# Nanobody variants against 3-aminobutyryl-CoA ammonia lyase

Target, the lyase from Acetoanaerobium sticklandii: MKSVLKIRMSAHDAHYGGGLVDGARMLQLFGDVATELLIMNDGDEGLFKAYDMVEFMAPVFAGDYIEVEGSITEQGNTSRKMIFEARKVIVPRTDINDSACDVLETPIVVCRASGTCVVPKDKQRK

Starting nanobody (VHH): EVQLLESGGGEVQPGGSLRLSCAASGFTFSSSHMSWYRQAPGKQREWVSVITNKDATLYAESVKGRFTISRDNAKNTLYLQMSSLRAEDTAVYYCVRIVGGGDSDGPGGLMYWGQGTLVTVKP

Here is the predicted structure of the unmutated complex.
């Protein structure tokens, strides 16, 4: 079971000067993917309990298109272990002009994470 | 032609300091995002830090508080001040110009890489 979200980084997503997006934005997107996985699996939004690992592997800028993928790797009575990966799939080419962009033949991994969500037994609807 | 030439690497004792420099040419340095990456023996290349064209900075968690990225636009030079060095900081350090998110070095490439400078922190 997978969830995939694709989103363009806006100027509002830029936390720092020069269009740099904070790593926390990737974690917000992982949370959205995790919630979708819990809804599909259990019929409930659930709760994100904890990350086991978060690695930031490349900077993210406004104008980047980010594809975020998540999946459930282990299912306990109330626990759902998940893995996440965020990738750049389209990037601006400001060295060419203000509006140029490339679709990447090989997406660039910008963040990986793993974590655990929970859905209490009395809230599981599936 | 984009050229990035790193210098300042060498051997250092644990707890010591080094300053890396990167002389840049072939592009408008002041409008560019610049970064440091490193590669330890047997490991993948690892992002260290970035400085934007507006001087905003971000660091990998493993170096935060110990490394400082900076730039001198008048000299077209990128710097990495490293302090409190540890054995795990031993790596080849690369100066990188970021245009986009790609790792290609072909025509219209998205990251441009220097040749690297070796930093060895003695055990």
């Amino acid at each position: 079971m997978k969830s995939v979200l694709k989103i363009r980084m806006s100027a509002h997503d830029a936390h720092y000067g020069g269009g740099l997006v904070d790593g926390a934005r990737m974690l917000q997107l992982f949370g959205d993917v995790a919630t979708e996985l819990l809804i599909m699996n259990d019929g409930d939004e659930g709760l994100f309990k904890a990350y086991d690992m978060v690695e930031f592997m490349a900077p993210v800028f406004a104008g980047d298109y980010i594809e975020v993928e998540g999946s459930i790797t282990e299912q306990g009575n109330t626990s759902r272990k998940m893995i996440f990966e965020a990738r750049k799939v389209i990037v601006p080419r400001t060295d060419i002009n203000d509006s140029a962009c490339d679709v990447l033949e090989t997406p660039i991994v910008v963040c990986r994470a793993s974590g655990t969500c929970v859905v209490p037994k009395d809230k599981q609807r599936k | 032609e984009v050229q990035l030439l790193e210098s300042g690497g060498g051997e250092v004792q644990p707890g010591g300091s080094l300053r890396l420099s990167c002389a840049a040419s072939g592009f408008t340095f002041s409008s560019s995002h610049m970064s440091w990456y490193r590669q330890a023996p047997g490991k993948q290349r690892e992002w260290v830090s970035v400085i934007t064209n507006k001087d905003a900075t971000l660091y990998a968690e493993s170096v935060k508080g110990r490394f400082t990225i900076s730039r001198d636009n008048a000299k077209n030079t990128l710097y990495l001040q490293m302090s409190s060095l540890r054995a795990e900081d031993t790596a080849v350090y690369y100066c990188v110009r970021i245009v986009g998110g790609g790792d290609s070095d072909g025509p219209g490439g998205l990251m441009y890489w220097g040749q690297g400078t070796l930093v060895t922190v003695k055990p």

The site comprised a target loop running from Tyr16 to Val21, a largely hydrophobic stretch from Phe56 to Phe61, and a more charged region including Lys88, Arg93 and Asp95, along with Leu104 and Ile108. Numbering is sequential along each chain and follows no antibody scheme.

However plausible, the structures and binding effects described here were all computed, not measured. Each variant was made from the best design so far, called the reference, and compared with it.

## Leu58 to Ser, Arg97 to Lys, Asp103 to Trp

In the model, these replacements appeared to leave the nanobody no better or worse at binding. Neither it nor the starting design could be placed reliably on the target, so contacts offered no explanation. The starting design remained the reference.

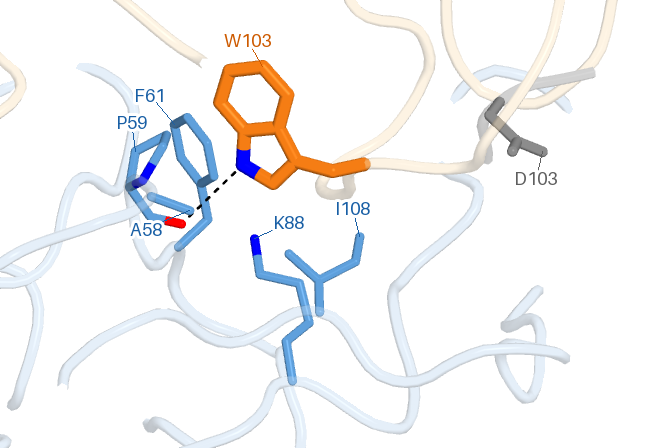
Asp103 to Trp, with the old binder overlaid on the new pose, showing the old side chain in gray, the new in orange, and target Pro59, Phe61 and Lys88 in blue. Each close-up shows one of several predicted models, with close polar atoms joined by dashes; the discussion ignores those that don't recur across predictions.

## Asp103 to Thr, Leu110 to Gly, Met111 to Asp

The predicted effect of these CDR3 replacements was improved target engagement. A credible pose emerged, although Thr103 only grazed target Ile108, and Gly110 and Asp111 made no lasting contact. The loop's conformation may have changed, but no single replacement could be credited. All three were carried forward.

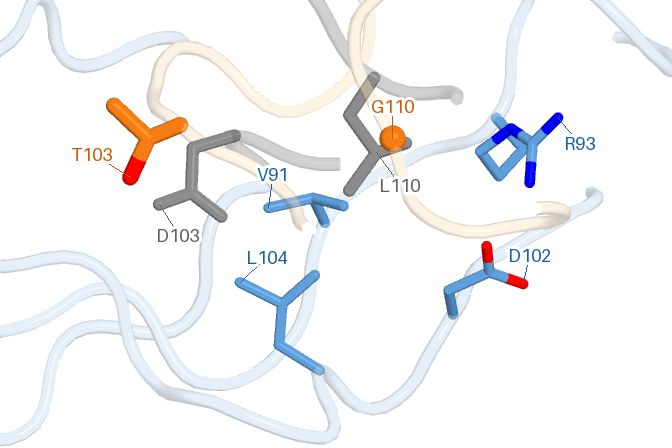
Leu110 to Gly and Asp103 to Thr, with target Val91, Arg93, Asp102 and Leu104.

## Gly101 to Glu, Gly102 to Leu, Tyr112 to His

These replacements rendered the nanobody a far weaker predicted binder. In the reference, the Gly101 backbone hydrogen-bonded to target Lys88, Gly102 brushed target Ala58 and Ile108, and Tyr112 just reached target Arg93 and Asp95. The variant had no reliable pose and was dropped. The loop may have needed the small size or backbone freedom of its glycines.

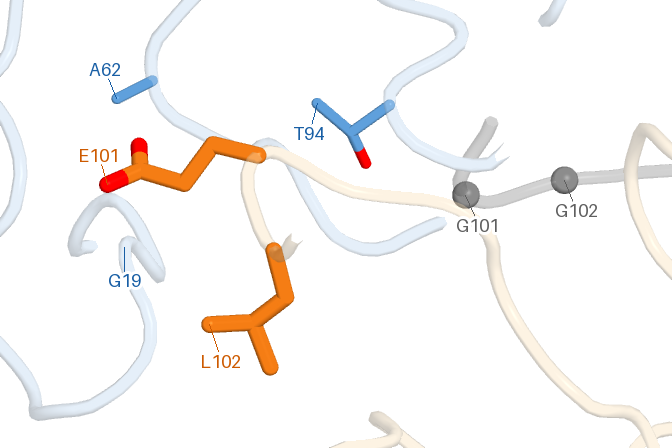
Gly101 to Glu and Gly102 to Leu in overlay, with target Gly19, Ala62 and Thr94.

## Leu58 to Met

With this CDR2 replacement, predicted binding got better. Both side chains rested against target Leu20, so no new partner explained the gain. Methionine, unbranched and more flexible, perhaps fitted that hydrophobic surface more closely. This variant became the reference.

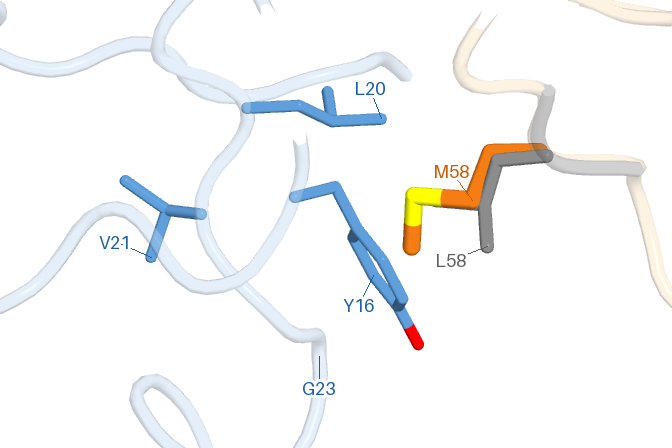
Leu58 to Met, with target Tyr16, Leu20, Val21 and Gly23.

## His33 to Gln, Gly100 to Glu, Tyr112 to His

As modelled, this set appeared to leave the nanobody worse at binding. In CDR1, Gln33 kept histidine's hydrogen bond to the target Gly18 backbone and its contact with target Phe61, but no longer packed against Gly18. Glu100 traded a backbone hydrogen bond to target Lys88 for a salt bridge and touched Phe61, yet lay near the like charge of target Asp64. Position 112 made no stable contact either way.

Elsewhere, Met58 moved from target Leu20 to Phe56, and Lys54 and Val99 lost packing. New CDR3 contacts with target Thr94 and Asp95 apparently did not compensate, and the reference stood.

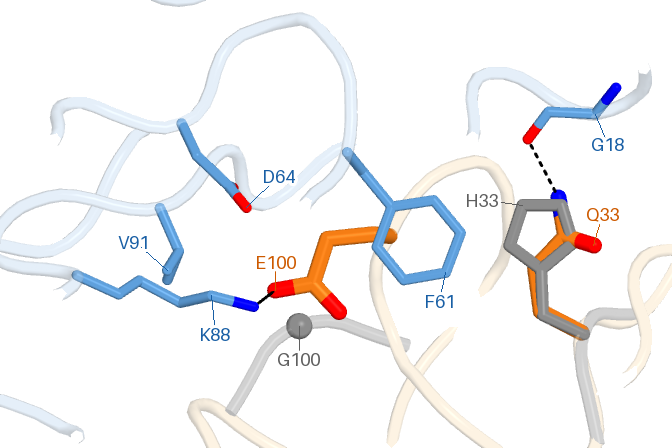
Gly100 to Glu and His33 to Gln in overlay, with target Gly18, Phe61, Asp64 and Lys88.

## Lys54 to Glu, Thr103 to Tyr, Gly110 to Leu

Computed target engagement improved relative to the reference. The restored Leu110 packed against target Arg93 and Leu104, whereas glycine had only skimmed Arg93 and Asp95. Glu54 lay against target Gly17 and Gly18 as lysine had, and Tyr103 gained a glancing contact with target Ile108. Leucine's nonpolar packing was a plausible contributor, but was not tested alone. All three replacements were kept.

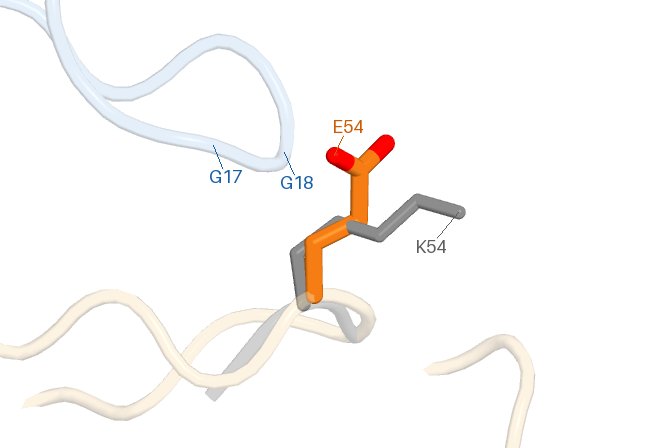
Lys54 to Glu, with target Gly17 and Gly18.

## Asp55 to Gly, Met58 to Glu, Tyr103 to Asp

This combination was predicted to render the nanobody much less potent at binding. Glu58 kept little of methionine's contact with target Leu20, consistent with a charge suiting that hydrophobic patch poorly. Position 55 still lacked a steady partner, and position 103 still grazed target Ile108. Binder Glu46 approached the like-charged target Glu55, while Gly101 lost its bond to target Lys88 and Leu110 left target Leu104. The variant was set aside.

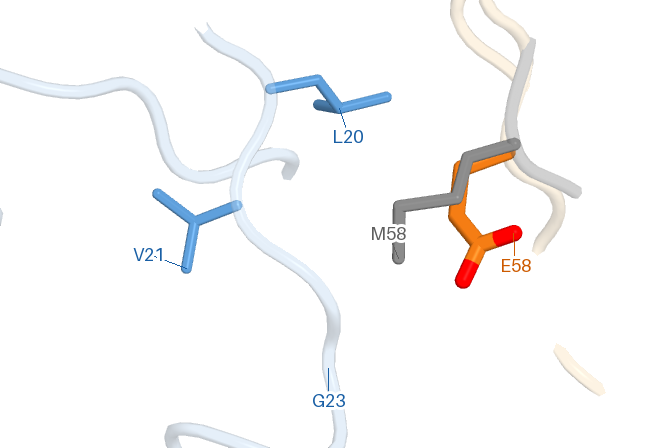
Met58 to Glu, with target Leu20, Val21 and Gly23.

## His33 to Met, Gly101 to Leu, Tyr103 to Leu

For this variant, expected binding got far worse. No dependable pose remained, and the reference was retained. Methionine could not reproduce a histidine side-chain hydrogen bond to target Gly18, and leucine may have disturbed the Gly101 backbone that met target Lys88. Tyr103 had made only a marginal contact, but the effects could not be separated.

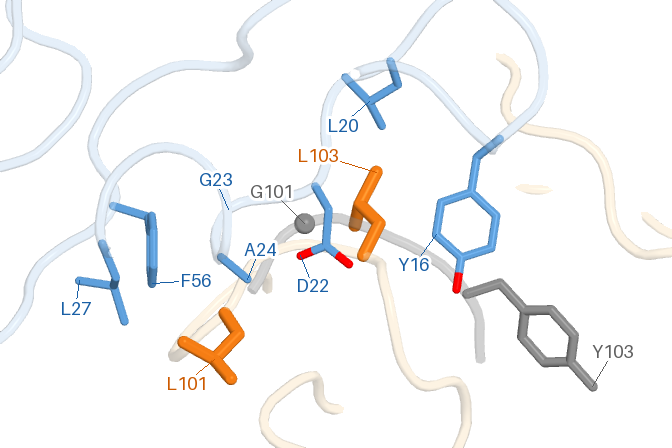
Gly101 to Leu and Tyr103 to Leu in overlay, with target Tyr16, Leu20, Leu27 and Phe56.

## Gly102 to Val

In the model, valine here appeared to leave the nanobody far worse at binding. It packed against target Val91, Leu104 and Ile108, where glycine had made only faint contacts. Other contacts formed too, but Gly100 lost its hydrogen bond to target Lys88, Ile98 left target Phe61, and Met58 shifted from target Leu20 to Phe56. Accommodating the branched side chain seemed to displace the wider interface, and Gly102 stayed.

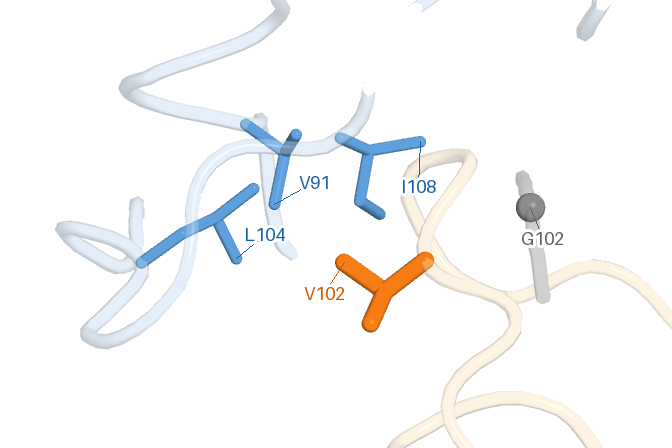
Gly102 to Val in overlay, with target Val91, Leu104 and Ile108.

## Val99 to Asn

The computed effect was sharply reduced target engagement. Valine had packed against target Arg93 and Asp95; asparagine hydrogen-bonded to Asp95 and, through its backbone, to Arg93. However, Gly100 and Gly101 lost their bonds to target Lys88, and Leu110 parted from target Leu104. The new polar contacts may have drawn CDR3 out of position. Val99 was retained.

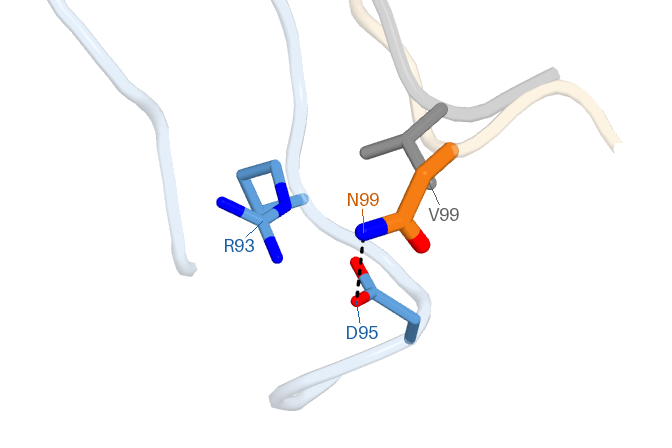
Val99 to Asn, with target Arg93 and Asp95.

## Met58 to Tyr

This replacement rendered predicted binding far weaker. Methionine had sat against target Leu20, whereas the variant could not be positioned with confidence. The rigid aromatic ring was possibly too bulky for that spot. The reference was unchanged.

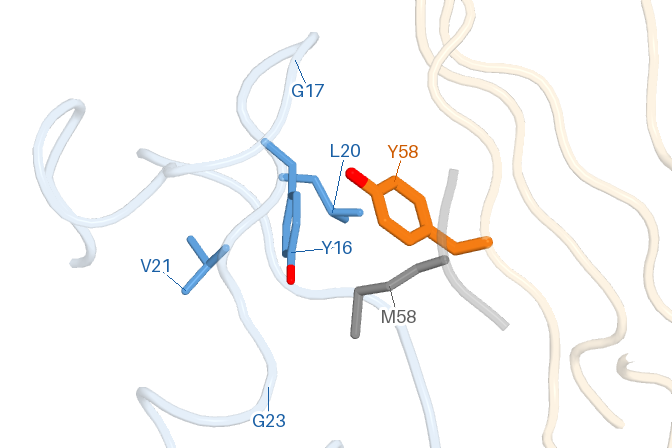
Met58 to Tyr, with target Tyr16, Gly17, Leu20 and Val21.

## Asp55 to Gly, Met58 to Leu, Asp105 to Ser

With these replacements, modelled binding got much worse. Leu58 contacted target Tyr16 as well as Leu20, and positions 55 and 105 had no steady partners before or after. Yet Trp47 lost contact with target Met57, Gly101 with target Lys88, and Leu110 with target Leu104. Leucine had already fared worse than methionine here, and removing the aspartates may have added indirect effects. None of the replacements was kept.

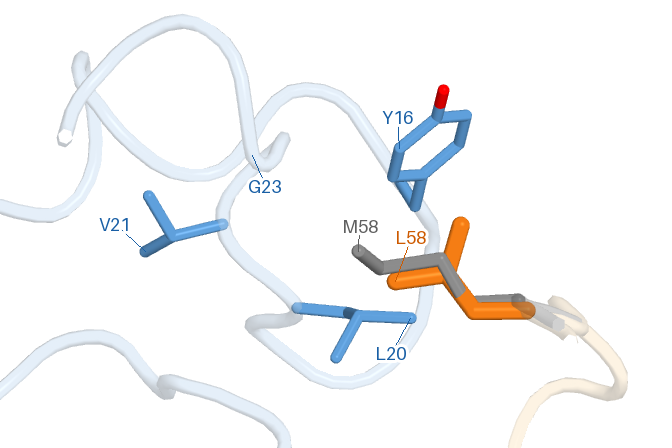
Met58 to Leu, with target Tyr16, Leu20, Val21 and Gly23.

## Glu54 to Asn, Met58 to Gln, Gly106 to Leu

As modelled, this set appeared to leave the nanobody a far poorer binder. Glu54 had rested on target Gly17 and Gly18, Met58 on target Leu20, and Gly106 lightly on target Thr106. Polar glutamine may have suited Leu20 less well, but without a trustworthy pose the cause remained open. The reference stood.

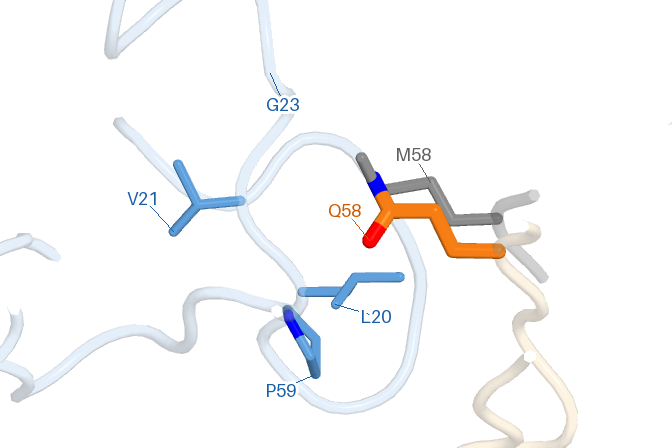
Met58 to Gln, with target Leu20, Val21, Gly23 and Pro59.

## Gly106 to Trp, Gly108 to Asp, Gly109 to Glu

Predicted target engagement was greatly reduced. Gly106 and Gly108 had merely brushed target Thr106 and Glu105, respectively, and Gly109 had no lasting contact. The variant lacked a credible pose and was dropped. Lost flexibility, added bulk or repulsion from target Glu105 could each have contributed.

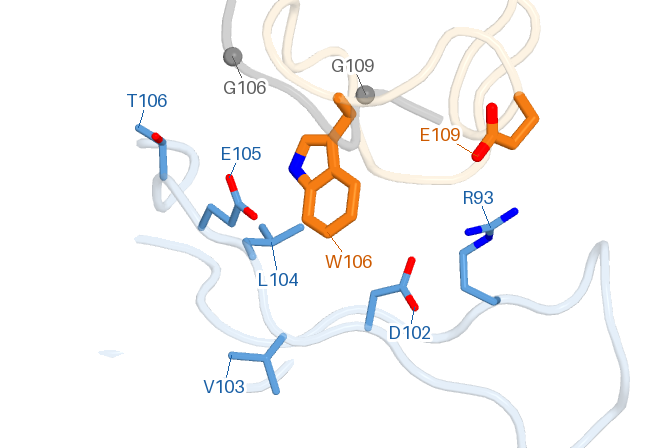
Gly106 to Trp and Gly109 to Glu in overlay, with target Arg93, Leu104, Glu105 and Thr106.

## Lys54 to Glu, Leu58 to Met, Asp103 to Tyr, Met111 to Asp

These were the net replacements in the best design overall: EVQLLESGGGEVQPGGSLRLSCAASGFTFSSSHMSWYRQAPGKQREWVSVITNEDATMYAESVKGRFTISRDNAKNTLYLQMSSLRAEDTAVYYCVRIVGGGYSDGPGGLDYWGQGTLVTVKP

It was predicted to bind far better than the starting nanobody, with moderate confidence in the modelled interface.

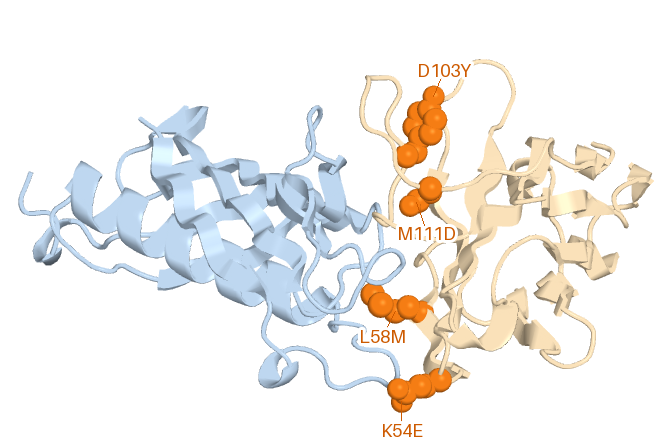
The whole final complex, with the target in pale blue, the binder in pale orange and side chains differing from the start as orange spheres.

At the target's Tyr16 to Leu20 loop, the predictions favored a flexible, hydrophobic methionine at binder position 58. His33 and Thr52 supplied hydrogen bonds to the target backbone there, with Glu54 and Ala56 packed alongside. The binder's nonpolar Trp47, Val50 and Ile98 covered the target's Phe56 to Phe61 stretch, although these three, like Thr52 and Ala56, were never varied.

In CDR3, the predictions favored glycines at 100 to 102, with the backbone of 100 and 101 meeting target Lys88, and aliphatic Val99 and Leu110 against target Arg93. They disfavored tyrosine at 58, asparagine at 99, valine at 102, and combinations that put Glu or Gln at 58 or filled in the glycines at 106, 108 and 109. Extra contacts were not favored when they cost the binder's backbone hydrogen bonding to target Lys88.